# Variants of a minibinder against acetyl-CoA carboxylase

The target is acetyl-CoA carboxylase from Lactobacillaceae.

Target sequence, possibly a single domain: MNNDLKLITTRLDAGFKRQDQVRYQVVIANDPYDQTYNFFLNYQHRNRRLKSHPLHSVRNYSLTYLERLIQGLRAHTQLSFEFVGFTGQRWPTSQRRIQSRRLNDE

Starting minibinder: MSLLEKLIAALKEAEAEKEAAGKPSPKIDGGVLIMKMPPEVAQQFEDHLNFSVSKSGLVVAMPDDLSDAQMRALAKMLRENGVDIPAELAAQ

In silico complex, binder last:
Amino acid sequence: MNNDLKLITTRLDAGFKRQDQVRYQVVIANDPYDQTYNFFLNYQHRNRRLKSHPLHSVRNYSLTYLERLIQGLRAHTQLSFEFVGFTGQRWPTSQRRIQSRRLNDE
Amino acid sequence: MSLLEKLIAALKEAEAEKEAAGKPSPKIDGGVLIMKMPPEVAQQFEDHLNFSVSKSGLVVAMPDDLSDAQMRALAKMLRENGVDIPAELAAQ
């Protein structure tokens, strides 16, 4: 197993607890300052503010690498994914637009 | 102009000033605020608002999920941490 994928999945499993009224989401944020991809486990208990736990910062700043990493992560979990900071970018292999929370499909 | 639009415009002006000085600056990408702060400053955001904060000081905020009161609190926190946000955006 890829080392980045192992760290993300291990920390995701440690943070995910099946609880009533808690919604979980994985957020992947583009860090253009340090050139990393940052993974968070976001969760919200009903009627409470959103909480966010950092899972891992991926230093391999390649969309091709990230695309493969996401494919591996999707095979591990059924949680929804959100990508932030990728406006206007496309996955290199699939050529599909990277969906973002506020994407205007550019 | 909405409070969100005014805050975004102020952040873009602050970004332009810091880019001219060769320094990192806040960015807006698809309505999402992305900034790099010293880790101790970034921690202040984690405890008060709907933010994602990395250990290296990346702060990610989705401002359109914030109320006007939360937006003004964000503007106040930015001003307290050296971002050149007009005072009227932080005022209640």
């Amino acid at each position: 197993m890829n080392n980045d994928l192992k760290l993300i999945t291990t920390r995701l499993d440690a943070g995910f607890k099946r609880q009533d009224q808690v919604r979980y989401q994985v957020v992947i944020a583009n860090d253009p300052y340090d050139q990393t991809y940052n993974f968070f486990l976001n969760y919200q208990h009903r009627n409470r503010r959103l909480k966010s736990h950092p899972l891992h910062s991926v230093r391999n700043y390649s969309l091709t690498y990230l695309e493969r990493l996401i494919q591996g992560l999707r095979a591990h979990t059924q949680l929804s994914f959100e990508f932030v900071g990728f406006t206007g970018q496309r996955w290199p292999t699939s050529q599909r637009r990277i969906q973002s929370r506020r994407l205007n499909d550019e | 102009m909405s409070l969100l639009e005014k805050l975004i415009a102020a952040l873009k002006e602050a970004e332009a000033e810091k880019e001219a000085a060769g320094k990192p600056s806040p960015k807006i990408d698809g309505g999402v605020l992305i900034m790099k702060m010293p880790p101790e400053v970034a921690q202040q955001f984690e405890d008060h608002l709907n933010f994602s904060v990395s250990k290296s000081g990346l702060v990610v905020a989705m401002p359109d999920d914030l109320s006007d009161a939360q937006m003004r609190a964000l503007a106040k926190m930015l001003r307290e941490n050296g971002v050149d946000i007009p005072a009227e955006l932080a005022a209640q």

All structures and binding effects described here come from computation, and none has been measured.

## The second strand and second helix

The first trial puts histidine in place of Ile34 on the binder's second strand, and is computed to be highly unfavorable. Ile34 makes a backbone hydrogen bond with target Tyr33, whereas the variant cannot be placed reliably on the target. A polar ring may fit poorly here, although no dependable contacts are available to confirm this.

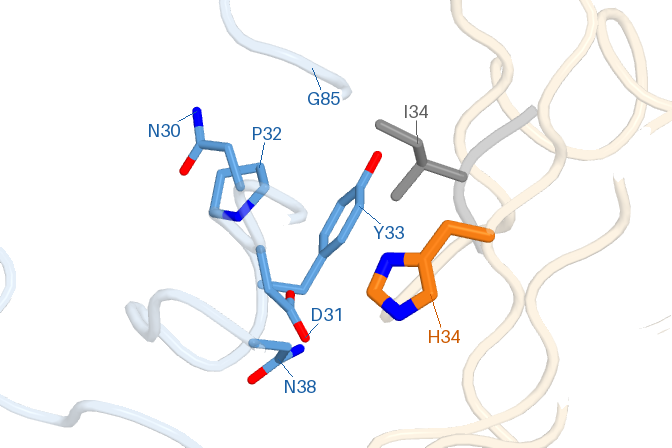
Histidine (orange) in place of binder Ile34 (gray), with target residues including Asn30, Tyr33 and Gly85 in blue. Here and below, any dashes link polar atoms that lie close in one sampled model; the discussion ignores those that don't recur across predictions.

With lysine in place of Glu46 on the second helix, the modelled interaction gets stronger. The glutamate's backbone hydrogen bond with target Arg49 gives way to a bond from lysine to the backbone of target Ser52, plausibly because the long side chain can donate to a carbonyl. Elsewhere, binder Asp64 gains a salt bridge with target Arg101 as binder Asp65 loses one with target Arg102. This variant becomes the working design.

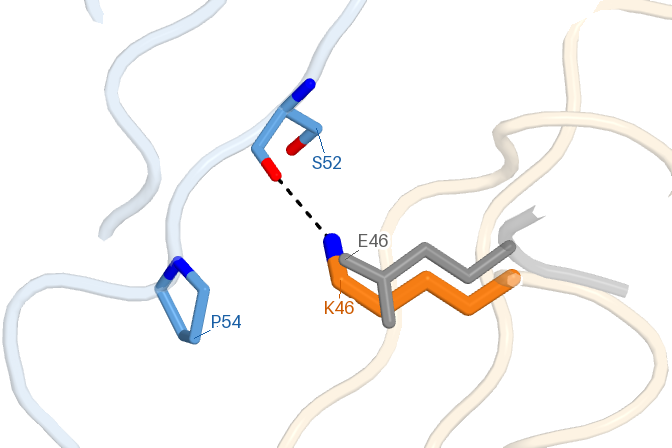
Lysine in place of binder Glu46, with target Ser52 and Pro54.

The next trial combines valine in place of Ile34, tyrosine in place of Lys46 and leucine in place of Ser54 on the third strand. It is expected to reduce affinity sharply. In the working design, Ile34 and Ser54 only graze the target, while Lys46 bonds to its backbone. The variant has no trustworthy bound structure, and the loss cannot be assigned to any one edit.

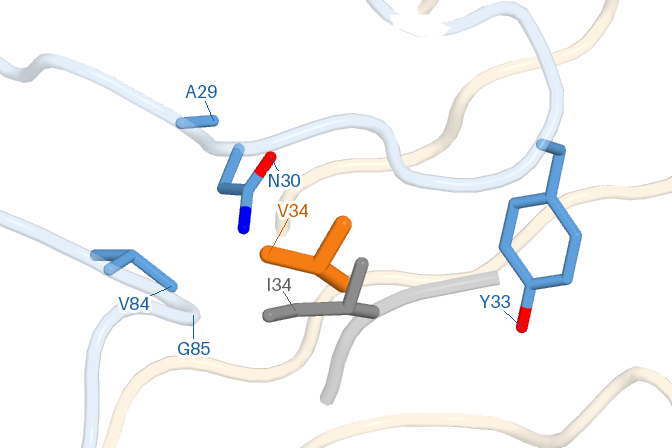
Valine in place of binder Ile34, with target Asn30, Tyr33, Val84 and Gly85.

## Around target Arg49 and Arg101

Glutamine in place of Lys18 on the first helix, together with aspartate in place of Asn50 and arginine in place of Asp65 in loops, is computed to be favorable. Where Asn50 simply rests against target Arg49, Asp50 forms salt bridges with target Arg49 and Lys51. Gln18 makes no lasting contact, and Arg65 brings a like charge near target Arg101. The acid at position 50 is therefore the likeliest contributor, though this trial does not isolate it. All three edits are carried forward.

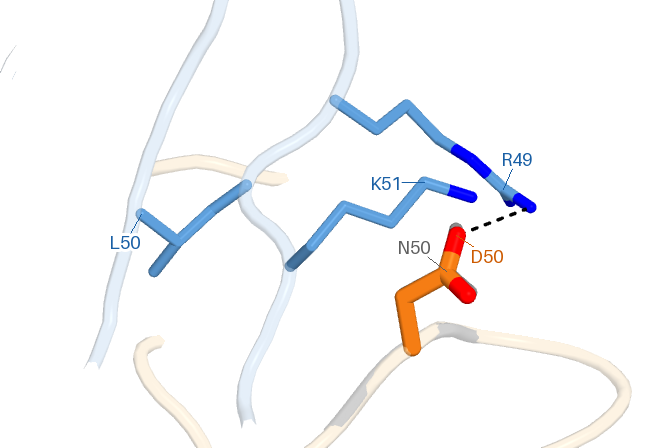
Aspartate in place of binder Asn50, with target Arg49, Leu50 and Lys51.

With tryptophan in place of Gln70 on the third helix, the modelled interaction gets weaker. Glutamine brushes target Arg49, but the larger ring finds no stable partner. Other contacts shift both ways, including a loss of packing between binder Met62 and target Arg101, and they do not clearly explain the result. Gln70 stays.

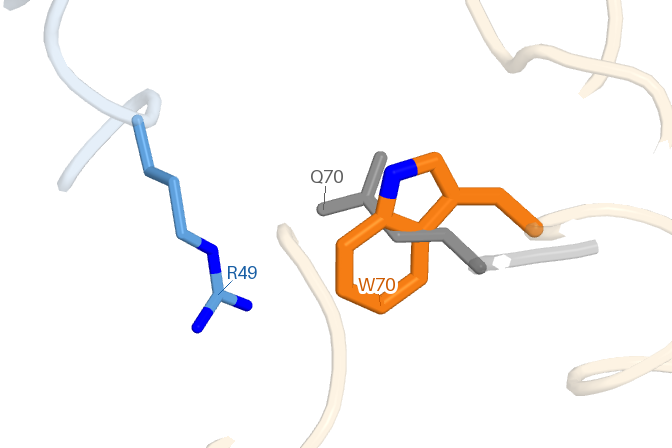
Tryptophan in place of binder Gln70, with target Arg49.

Aspartate in place of Val32 on the second strand is expected to enhance affinity. Valine lies against target Val84 and Arg101, and aspartate preserves that packing while adding a salt bridge to the arginine. Binder Ile34 and Val60 also settle against target Val84. A short acid seems to suit this spot by matching the charge without crowding its neighbors, and Asp32 joins the working design.

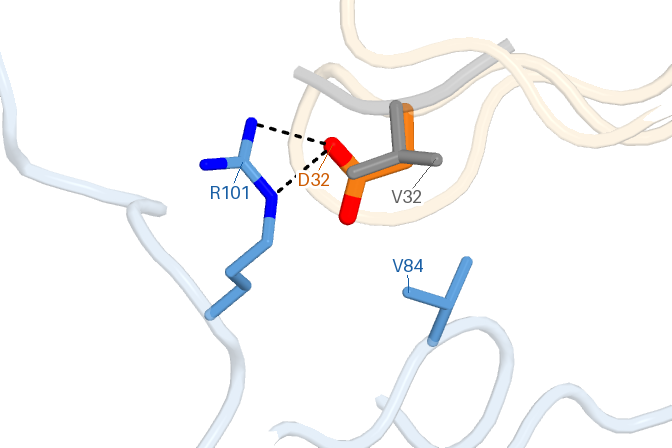
Aspartate in place of binder Val32, with target Val84 and Arg101.

## The third strand and the loop before it

Serine in place of Lys46, glutamate in place of Asp50 and phenylalanine in place of binder Ser52 are together computed to be strongly unfavorable. Ser46 loses the lysine's hydrogen bond, and Glu50 touches target Leu50 without the aspartate's salt bridges. On the third strand, Phe52 spreads over more of the target sheet but gives up hydrogen bonds to target Asn42 and Ser52. The added packing apparently cannot repay these combined polar losses.

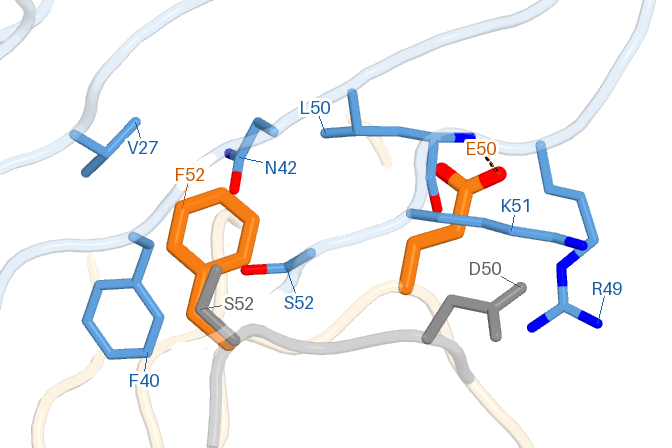
Phenylalanine in place of binder Ser52 and glutamate in place of Asp50, with target Phe40, Asn42, Arg49 and Leu50.

The modelled interaction gets stronger with valine in place of Phe51, in the loop before that strand. Neither side chain makes more than glancing contact with the target. Backbone hydrogen bonds change instead: binder Lys27 gains one with target Tyr33, and binder Lys46 and Asp47 engage target Arg49 as binder His48 lets go. The smaller residue may act indirectly by letting the backbone seat better. Val51 is kept.

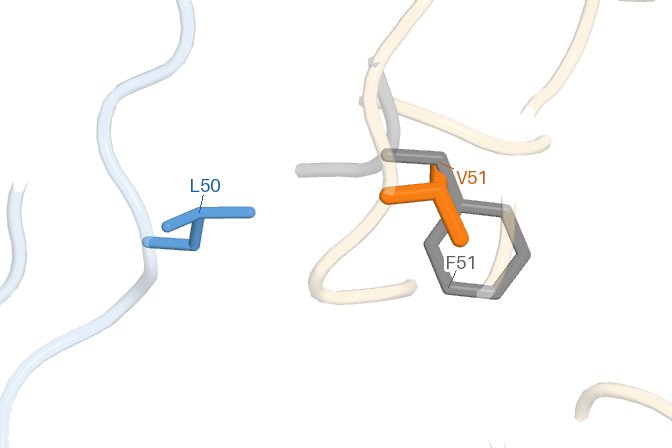
Valine in place of binder Phe51, with target Leu50.

Asparagine in place of binder Ser52 leaves the expected affinity essentially unchanged. Like serine, it sits against target Phe40 and hydrogen bonds to target Asn42 and Ser52, which suggests that either small polar residue can serve. Binder Lys27 loses its hold on target Tyr33 without evident net cost. The working design retains serine.

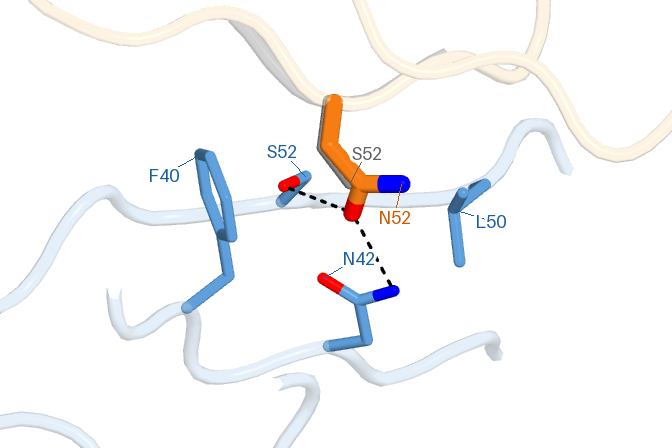
Asparagine in place of binder Ser52, with target Phe40, Asn42 and Ser52.

Alanine in place of Leu49, back in the loop, is computed to be neutral. Both residues bond to target Arg49 through the backbone, which probably explains why shortening the side chain matters little. The edit is not carried forward.

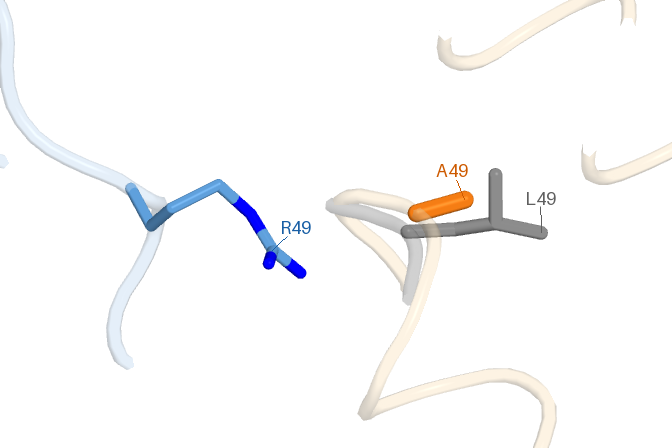
Alanine in place of binder Leu49, with target Arg49.

## The sheet face and its flanking loops

Isoleucine in place of Lys36 on the second strand, glutamate in place of Asp50 and leucine in place of Val60 on the fourth strand are jointly expected to reduce affinity. Ile36 still meets target Tyr33 but cannot reproduce the lysine's salt bridges with target Asp31 and Asp34. Leu60 keeps contact with target Val84 while losing Ala29 and Phe40. Glu50 here preserves the bridge to target Arg49, though not the hydrogen bond to target Gln44. That bond also disappears in the preceding neutral trials, so positions 36 and 60 are the more plausible causes.

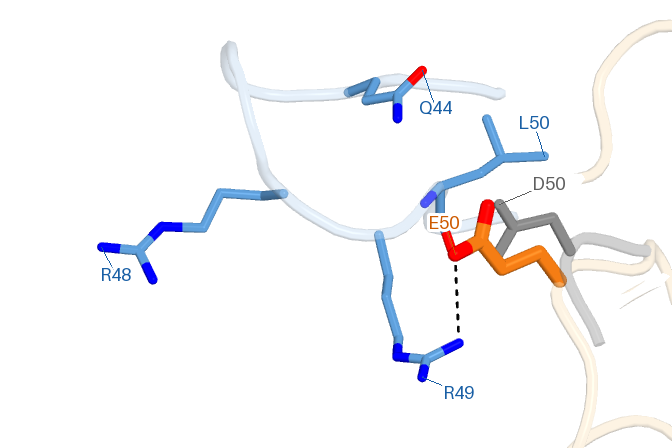
Glutamate in place of binder Asp50, with target Gln44, Arg49 and Leu50.

With arginine in place of the loop residue Met62, the modelled interaction stays about as strong. Methionine's packing against target Val27 and Arg101 is exchanged for a salt bridge with target Glu82, at the price of a positive charge close to Arg101. Gain and cost may cancel, and Met62 remains.

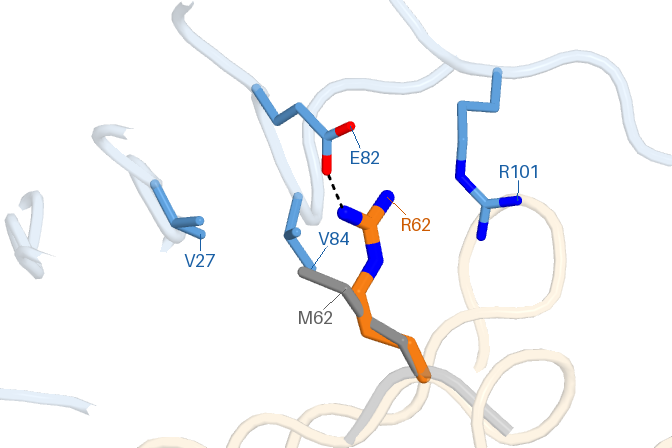
Arginine in place of binder Met62, with target Val27, Glu82 and Arg101.

Isoleucine in place of Asp50, on its own, is computed to be unfavorable. It still lies against target Arg49 and Leu50, but forfeits the salt bridge to Arg49 and the hydrogen bonds to target Gln44 and the Leu50 backbone. Binder Lys46, Asp47 and Leu49 also lose their backbone bonds with target Arg49. The aspartate thus appears to organize this whole segment in a way that nonpolar contact does not.

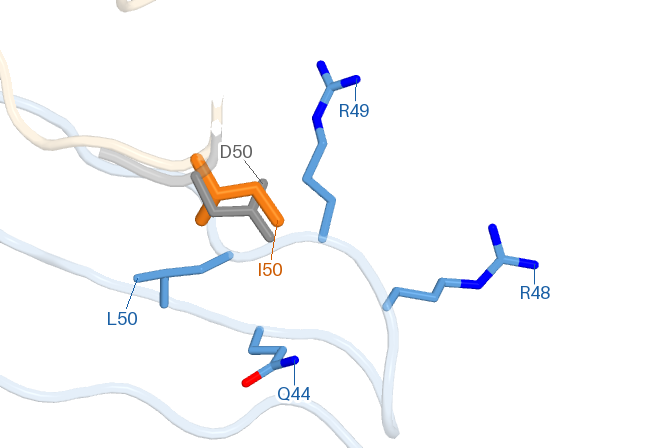
Isoleucine in place of binder Asp50, with target Gln44, Arg49 and Leu50.

Another trial brings glutamine in place of Asp29 on the first strand, threonine in place of Asp50 and lysine in place of Leu58 on the fourth strand. The modelled interaction gets much weaker. In the working design, Asp29 hydrogen bonds to target Thr87, Asp50 pairs with target Arg49, and Leu58 nestles against target Asp31, Tyr33 and Asn38. The variant's position is too uncertain for its contacts to be read, but disturbing these separate footholds together may be more than the interface tolerates.

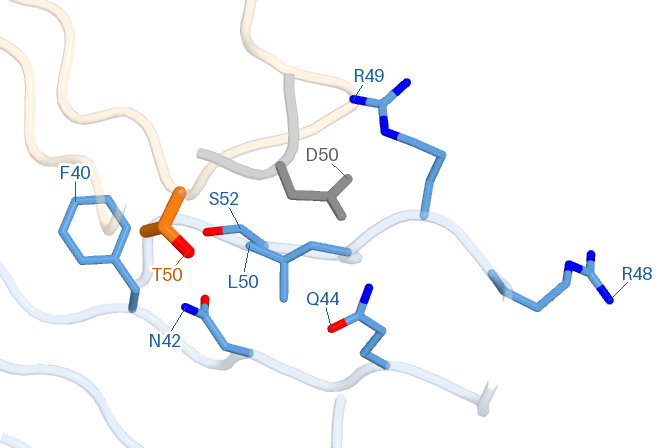
Threonine in place of binder Asp50, overlaid on the working design's pose, with target Gln44, Arg49 and Leu50.

Tyrosine in place of Lys36, tryptophan in place of binder Ser52 and serine in place of Met62 are expected to reduce affinity greatly. Trp52 reaches further, to target Val27 and Val84, and retains a hydrogen bond to target Asn42 but not to target Ser52. Tyr36 lacks the salt bridges to target Asp31 and Asp34, while Ser62 surrenders most of the methionine's packing. Again a large ring seems unable to offset the accompanying losses, although its own effect is not isolated.

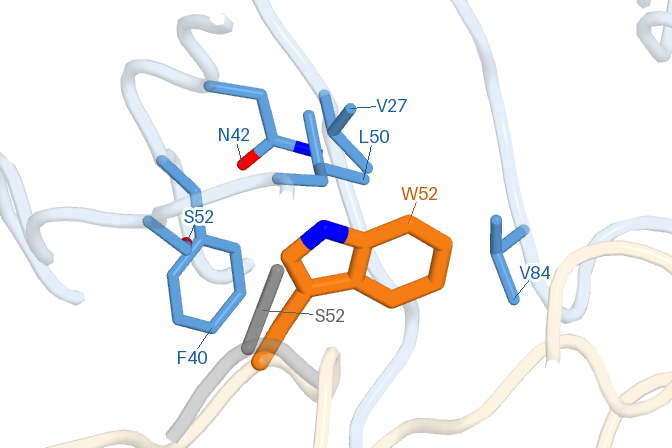
Tryptophan in place of binder Ser52, with target Val27, Phe40, Asn42 and Val84.

Glutamate in place of Ala20 on the first helix, threonine in place of the loop residue Ser25 and methionine in place of Ile34 are computed to make little difference. Position 20 stays clear of the target, and the other two keep their backbone bonds with target Tyr33. Met34 also maintains packing on target Val84 and adds target Asn30, consistent with tolerance for a flexible hydrophobic chain. None of these edits is adopted.

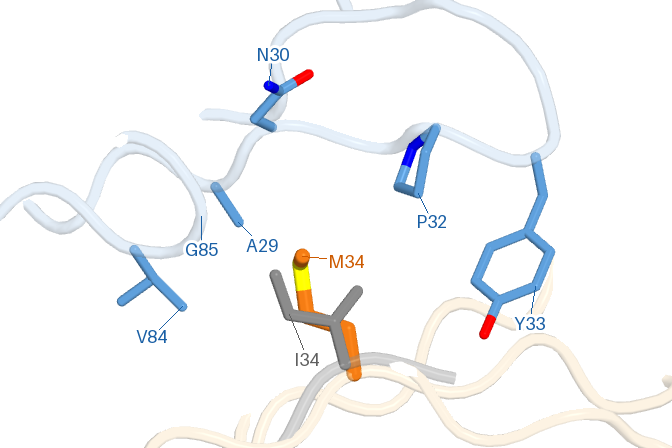
Methionine in place of binder Ile34, with target Asn30, Tyr33 and Val84.

## The interface as a whole

The best design of the series carries Gln18, Asp32, Lys46, Asp50, Val51 and Arg65. Its interface is predicted with confidence, and its modelled interaction is far stronger than that of the starting design.

Final sequence: MSLLEKLIAALKEAEAEQEAAGKPSPKIDGGDLIMKMPPEVAQQFKDHLDVSVSKSGLVVAMPDRLSDAQMRALAKMLRENGVDIPAELAAQ

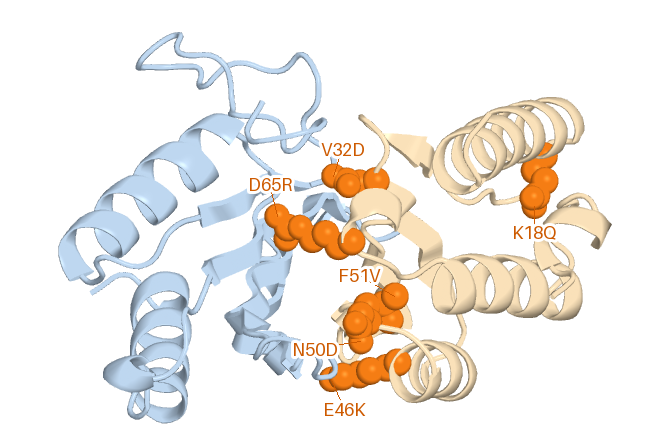
The final complex, with the target pale blue, the binder pale orange and side chains that differ from the start as orange spheres.

The predictions favor a binder that matches the target's charges locally: aspartate at 50 for target Arg49, aspartate at 32 for target Arg101, and lysine at 36 for target Asp31 and Asp34. They also favor lysine at 46 as a donor to the target backbone, valine over phenylalanine at 51, and serine or asparagine at 52 for target Asn42 and Ser52. Binder Asp29 holds target Thr87, while hydrophobic side chains at 34, 58 and 60 cover the surface around target Tyr33, Phe40 and Val84. The evidence for positions 29, 36, 58 and 60 rests only on contacts and combined edits.

The predictions argue against histidine at 34, isoleucine at 50 and tryptophan at 70. More tentatively, they discourage combinations that add aromatic bulk at 52 while giving up salt bridges and hydrogen bonds.